# A minibinder for a *Streptomyces albiflavescens* AsnC/Lrp ligand binding domain-containing transcription regulator

Target sequence: MRQLEEAGVIRGYRELIDPATVGRSLRVFAGVRLMRHTRANVVAFERGVTQLPEVVACHHITGNFAYLLQVEVADLPAYEDFHANQLASLPGVATVTSYVTMKTLSADPT

Starting binder sequence: SPGPVDELLAILTDDKENRRSRLIIYSITRGRILLDLRGTDEKAIFRFFRIIIEAYQRQAAAAAAAAQ

The predicted pose of the binder on its target:
Amino acid sequence: MRQLEEAGVIRGYRELIDPATVGRSLRVFAGVRLMRHTRANVVAFERGVTQLPEVVACHHITGNFAYLLQVEVADLPAYEDFHANQLASLPGVATVTSYVTMKTLSADPT
Amino acid sequence: SPGPVDELLAILTDDKENRRSRLIIYSITRGRILLDLRGTDEKAIFRFFRIIIEAYQRQAAAAAAAAQ
Repeated sequence: MRQLEEAGVIRGYRELIDPATVGRSLRVFAGVRLMRHTRANVVAFERGVTQLPEVVACHHITGNFAYLLQVEVADLPAYEDFHANQLASLPGVATVTSYVTMKTLSADPT
Repeated sequence: SPGPVDELLAILTDDKENRRSRLIIYSITRGRILLDLRGTDEKAIFRFFRIIIEAYQRQAAAAAAAAQ
């Protein structure tokens, strides 16, 4: 399921990276709030985030976050490195909230 | 019978502006928060985030295998 079914998406402008990105089996949704929503901060953030290959979708949304990112990495250690060294380091970032779901699609309830 | 594996949502907030971090483990299946950790040491909170998710992934895989 690679569609944006769980988000109330207002705007999107990234496309999925082709199969050459095999080995990115962990999906994380990241909400980003900027310190200030000035045009300069928005431009700087968007310019930076669109250069990150781990970000397969970036949506400008309303609510508590300015952006909702769909991030694909190999595993949690890779996400930790990406978050610390790439995402949280982008200009103007005030808050990064990472959402990771874990579910078993078991059909066997007791 | 083996209990069903919960569907969980792990929420890690890194608030750089206020230098606070928060980890919430929310059970989608039960509709409630299971864990709510707060602190100022981002790296420690991220370590808990990773440990908890990896442990749950192992439990989910084990439960799925045992079901068949």

All structures and effects described here are computational predictions, and none has been tested in an experiment.

## The first strand and its flanking loops

The first candidate changed binder Lys16 to Tyr and was predicted to perform better against the target than the starting design. In this loop, lysine had touched target Ala88 and hydrogen-bonded to its backbone. Tyrosine gave up that bond but kept the backbone pairing with target Ala94 and lay against Ala88, Val93, Ala94, Thr95 and Val96. An aromatic ring probably suited this largely nonpolar patch better than a flexible, charged chain. This candidate became the working design.

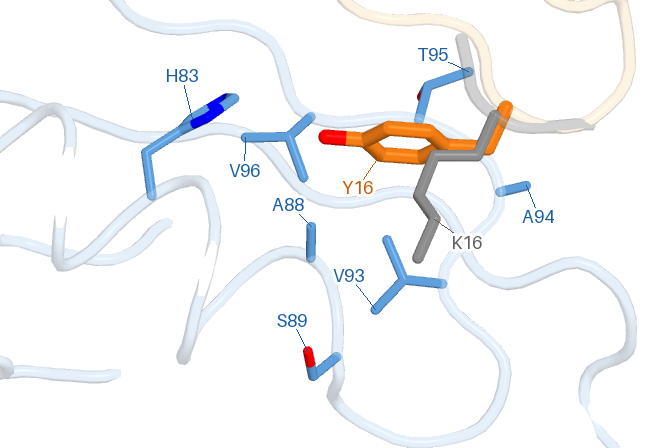
Binder Lys16 to Tyr near target Ala88, Val93, Ala94 and Val96, with the old side chain gray, the new one orange and target residues blue. These views use one predicted model apiece and draw its polar contacts as dashes; a bond that most other predictions lack is treated as absent in the text.

With binder Leu9 to Tyr, Leu12 to Asn and Ile25 to Trp applied together, the working design was predicted to remain the better binder. Leu9 had rested on target Tyr99 and Thr101, whereas tyrosine found no stable partner. Asn12 kept the backbone bond to target Ser98, and position 25, in the second strand, made no steady target contact in either form. Binder Leu8 and Ala10 lost their backbone bonds to target Met102 and Val100, suggesting that the strand pairing had frayed, although no single change could be blamed.

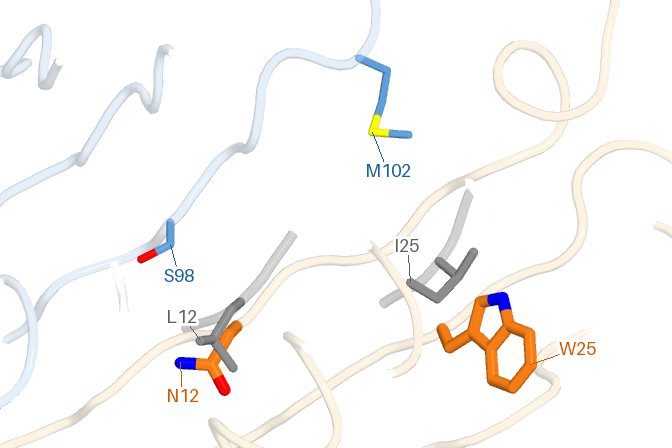
Binder Leu12 to Asn and Ile25 to Trp, with target Ser98 and Met102.

On changing binder Glu17 to Asp, the modelled association with the target seemed to deteriorate. Both acids formed a salt bridge with target Arg33, but only glutamate also lay against Met35 and Ala94. The loop position therefore appeared to need reach as well as charge.

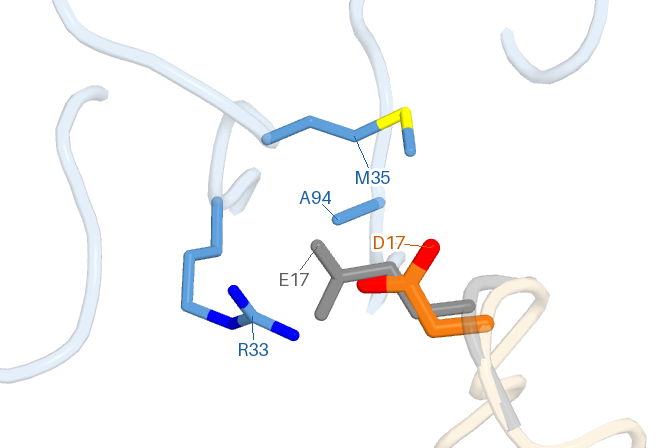
Binder Glu17 to Asp, with target Arg33, Met35 and Ala94.

The binder Glu7 to Lys variant was predicted to bind the target worse. Glutamate, in the loop before the first strand, had touched target Lys103, while lysine made no lasting contact. Placing a positive charge near another lysine may have been unfavorable.

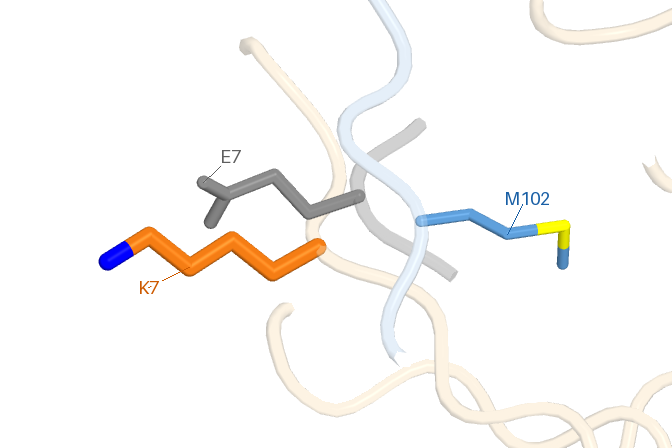
Binder Glu7 to Lys near target Met102, with the old binder laid onto the new pose.

## The paired strand and the adjoining helix

The computed consequence of binder Thr13 to Gln, Phe46 to Gln and Ala60 to Lys was greatly weakened binding. Thr13, in the strand, had hydrogen-bonded to target Thr97, and Phe46, in the helix, had covered target Tyr79, Glu80 and His83. Ala60 had no steady contact. The variant could not be placed reliably on the target, so neither its new contacts nor the responsible change could be identified.

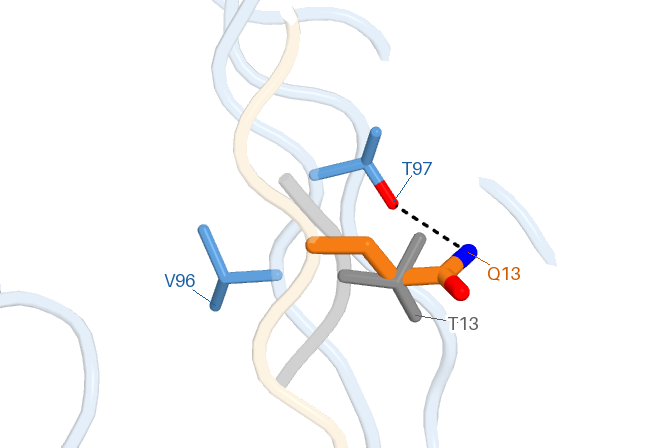
Binder Thr13 to Gln, with target Val96 and Thr97.

For the binder Leu12 to Ser variant, predicted engagement with the target faded sharply, and no dependable complex emerged. Leu12 had bonded to target Ser98 only through its backbone, which serine could also do, so the contacts did not explain the loss. A large hydrophobic side chain here may have supported the binder's fold or held the strand in position, which would also fit the earlier candidate containing Asn12.

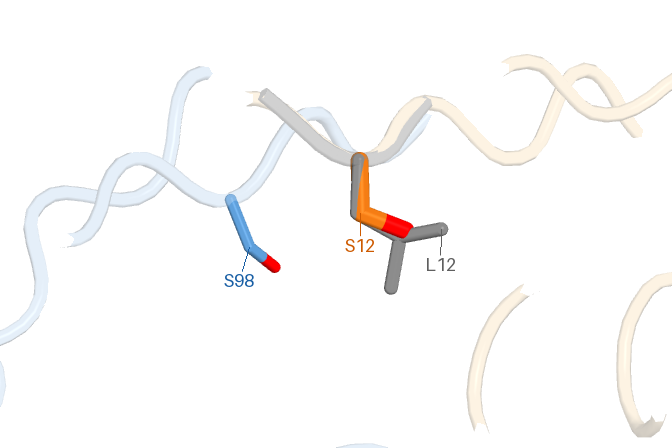
Binder Leu12 to Ser, with target Ser98.

A candidate combining binder Asp14 to Ala, Arg19 to Asn and Phe46 to Pro was predicted to perform far better than the working design. Ala14 kept the backbone bond to target Val96 but lost aspartate's hydrogen bond and contact with His83. Pro46 only grazed target Glu80, and position 19, in the second strand, had no steady contact before or after.

Elsewhere, binder Phe49 left target Val100 and gained Glu80 and His83, while binder Ile52 reached Leu76. Smaller residues at 14 and 46 may have let the binder's helix settle differently against the target's helix, but their effects were not separated. All three changes were carried forward in the new working design.

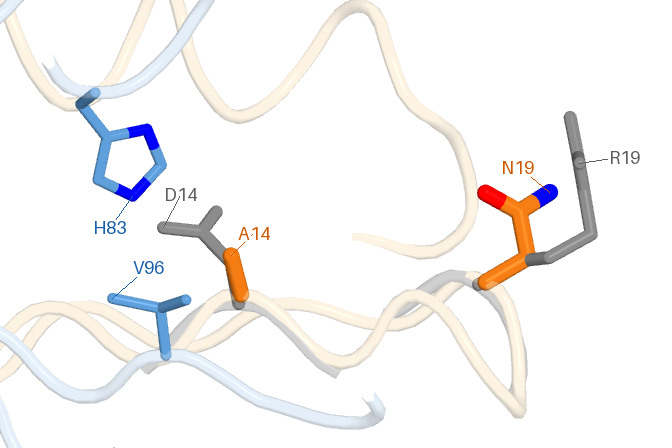
Binder Asp14 to Ala and Arg19 to Asn, with target His83 and Val96.

When binder Tyr16 to Lys restored the original residue, the working design was predicted to be by far the better binder. Lysine regained its hydrogen bond to the backbone of target Ala88 and touched Met35, but did not replace the ring's contacts with Val93 and Val96. The binder shifted, forming new backbone bonds near its N terminus while Phe49 lost target Glu80. This supported the view that Tyr16 anchored the loop.

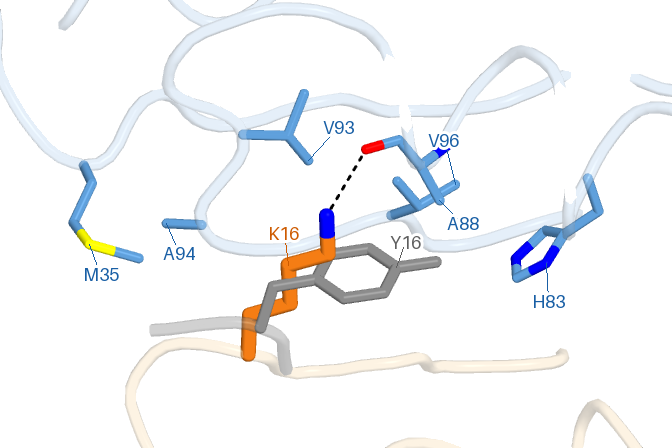
Binder Tyr16 to Lys, with target Met35, Ala88, Val93 and Val96.

## The helix face and the strand side chains

With binder Glu42 to Asp, Phe49 to Trp and Ala60 to Lys, all in the helix, the modelled association seemed to hold. Trp49 kept target Tyr79 and Glu80 and exchanged His83 for Val100. Position 42 made no steady contact either way, and Lys60 lost alanine's faint contact with target Met102. Binder Tyr16 and Ile52 also lost some packing, perhaps offsetting any benefit of the larger ring. The changes were not kept.

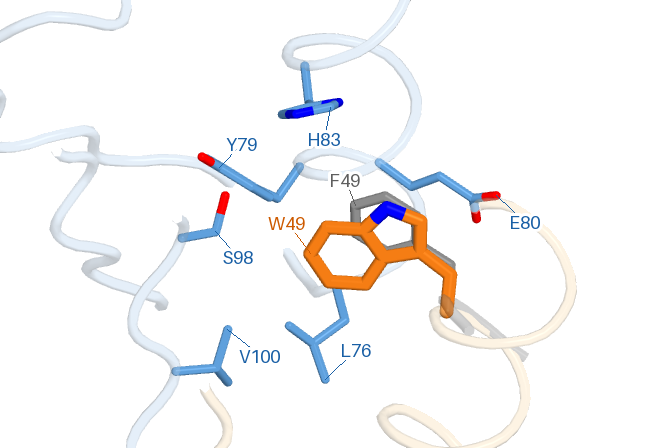
Binder Phe49 to Trp, with target Tyr79, Glu80, His83 and Val100.

The variant with binder Phe49 to Trp alone was predicted to bind about as well as the working design. Tryptophan again traded target His83 for Val100, while binder Tyr16 lost Val96 and Ile52 lost Leu76. The site apparently accepted either aromatic ring, and the accompanying changes at 42 and 60 had evidently mattered little. Phe49 was retained.

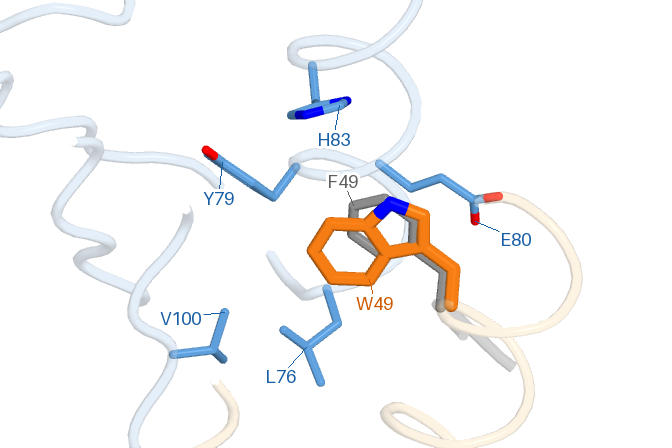
Binder Phe49 to Trp alone, with target Leu76, Tyr79, Glu80, His83 and Val100.

Binder Glu7 to Phe, Asp15 to Tyr and Ile53 to Ser together led to a large weakening of predicted binding, with no reliable placement on the target. Glu7 had only brushed target Thr101, Met102 and Thr104. Asp15, in the strand, had rested on Thr95, and Ile53, in the helix, on Leu76 and Pro77. Serine would offer that hydrophobic pair little, and tyrosine might crowd the strand, but the causes could not be separated.

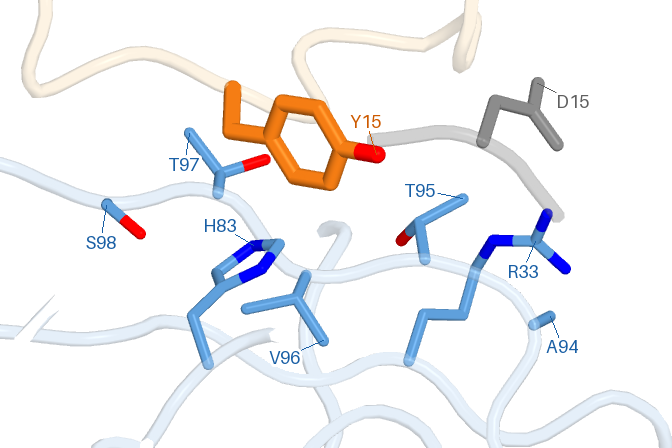
Binder Asp15 to Tyr near target Arg33, Thr95 and Thr97, with the variant laid onto the earlier design's pose.

For the variant carrying binder Leu12 to Ala, Glu17 to Ile and Phe49 to Met, computed engagement fell steeply and the bound arrangement was uncertain. Isoleucine could not reproduce the salt bridge to target Arg33, and methionine lacked the ring that had met Tyr79, Glu80 and His83. Shortening Leu12, the backbone partner of target Ser98, might have been enough by itself, given the serine result.

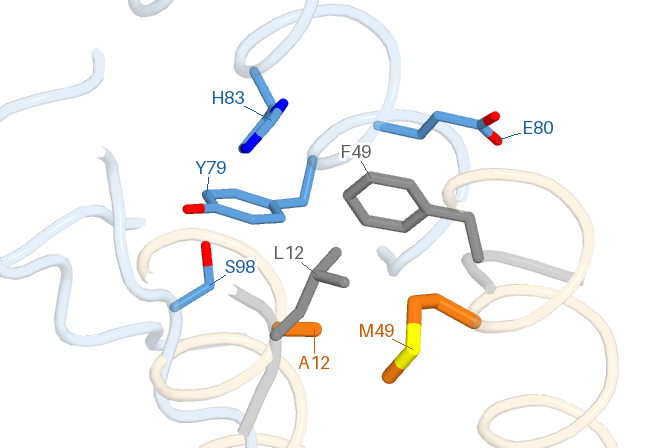
Binder Phe49 to Met and Leu12 to Ala near target Tyr79, Glu80, His83 and Ser98, with the variant laid onto the earlier design's pose.

## The helix end and the central contacts

The binder Ala67 to Ser variant was predicted to perform on par with the working design. Neither residue made steady contact with the target from the end of the helix, so an added hydroxyl presumably had little to affect. Alanine was kept.

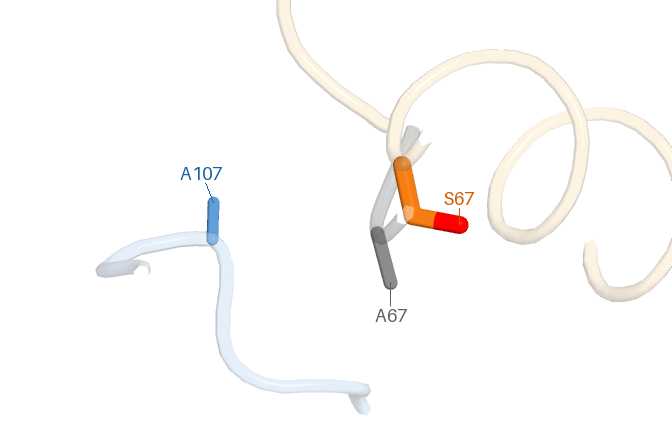
Binder Ala67 to Ser, with target Ala107.

Introducing binder Ile11 to Phe, Glu17 to Val and Phe49 to Arg left the working design the far better binder in the predictions. Ile11 had lain against target Tyr99 along the paired strands. Valine removed the charge facing target Arg33, and arginine put a charge in place of the ring beside Tyr79 and His83. Any of these might have contributed, but the complex was too uncertain to show which.

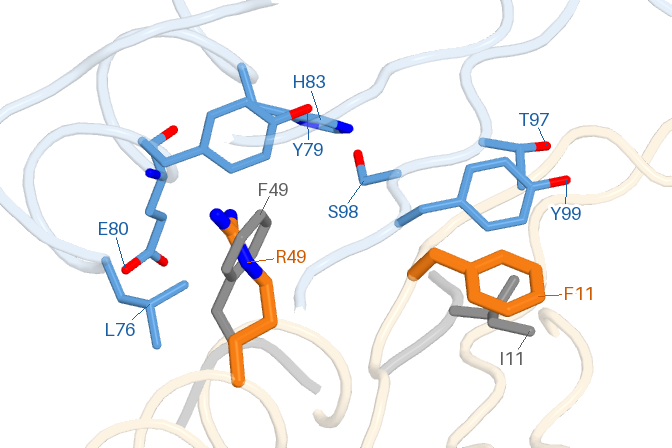
Binder Ile11 to Phe and Phe49 to Arg near target Tyr79, His83 and Tyr99, with the variant laid onto the earlier design's pose.

With binder Gln59 to Phe, the predicted association appeared unchanged overall. Glutamine had only skimmed target Met102 from the helix, whereas phenylalanine rested against Met102 and Lys103. The added contact brought no clear benefit, possibly because it lay at the rim of the interface, and the change was not adopted.

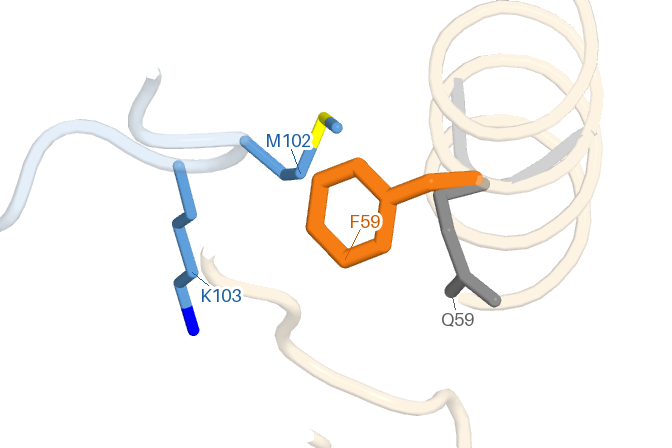
Binder Gln59 to Phe near target Met102 and Lys103, with the old binder laid onto the new pose.

The variant combining binder Phe49 to Tyr, Ile53 to His and Tyr56 to Met was predicted to bind far worse, and its position on the target was unresolved. These residues lined one face of the helix. Tyr56 had contacted target Leu76, Val100, Thr101 and Met102 and hydrogen-bonded to the backbone of Val100, a role methionine was ill equipped to fill. Histidine also added polarity opposite target Leu76 and Pro77, and Tyr49 added a hydroxyl to the ring beside Tyr79. The individual costs remained unknown.

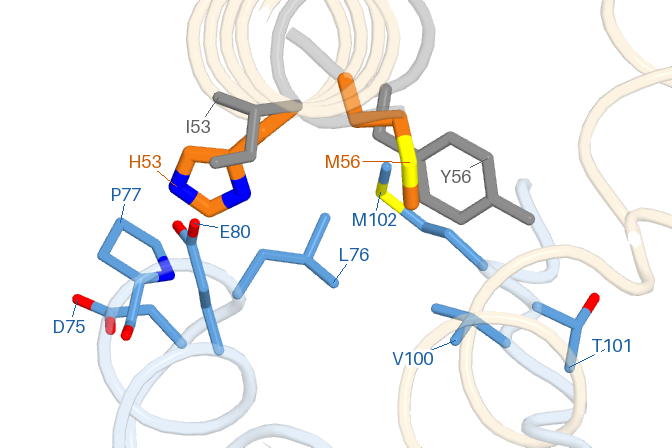
Binder Tyr56 to Met and Ile53 to His near target Leu76, Pro77, Val100 and Met102, with the variant laid onto the earlier design's pose.

The modelled consequence of binder Asp15 to Trp was much weaker binding, without a trustworthy bound structure. Aspartate had touched target Thr95 near the end of the strand. A bulky ring may not have fitted there, or the lost negative charge may have mattered near target Arg33. Either inference also fitted the earlier candidate containing Tyr15.

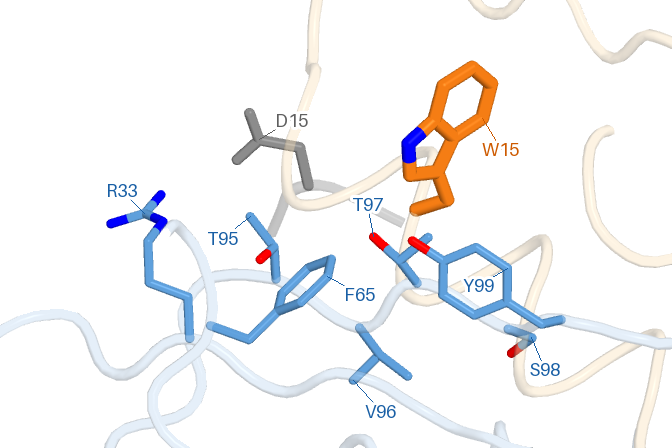
Binder Asp15 to Trp near target Arg33, Thr95 and Thr97, with the variant laid onto the earlier design's pose.

## The complete interface

The best design overall carried Asp14 to Ala, Lys16 to Tyr, Arg19 to Asn and Phe46 to Pro. It was predicted to bind far better than the starting design, with a confidently modelled interface.

Final binder sequence: SPGPVDELLAILTADYENNRSRLIIYSITRGRILLDLRGTDEKAIPRFFRIIIEAYQRQAAAAAAAAQ

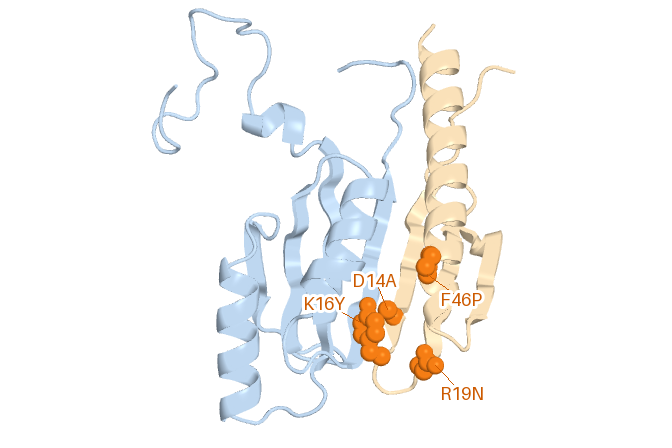
The whole final complex, with the target pale blue, the binder pale orange and side chains that differ from the start shown as orange spheres.

The predictions favored a binder strand that paired with the target's strand, through backbone bonds from binder positions 10, 12, 14, 16 and 17 to target Val100, Ser98, Val96 and Ala94. Binder Leu9 and Ile11 covered target Tyr99, and Thr13 hydrogen-bonded to Thr97. Single changes gave the clearest preferences: tyrosine at 16 for the nonpolar patch around target Ala88, Val93 and Val96, glutamate at 17 for Arg33, leucine at 12 and aspartate at 15.

On the helix, the models favored phenylalanine or tryptophan at 49, against target Tyr79 and Glu80. Binder Arg50 formed a salt bridge with Glu80, while Ile52, Ile53 and Tyr56 provided hydrophobic cover around target Leu76, although these positions were never varied alone. Ala14 and Pro46 were favored only as a set with Asn19, and the changes at 42, 59 and 67 made little difference.

The predictions argued against lysine at binder position 7 or 16, small residues at 12, bulky aromatics at 15 and a shorter acid at 17. Combinations that removed the charge at 17 or made position 53 polar were also disfavored.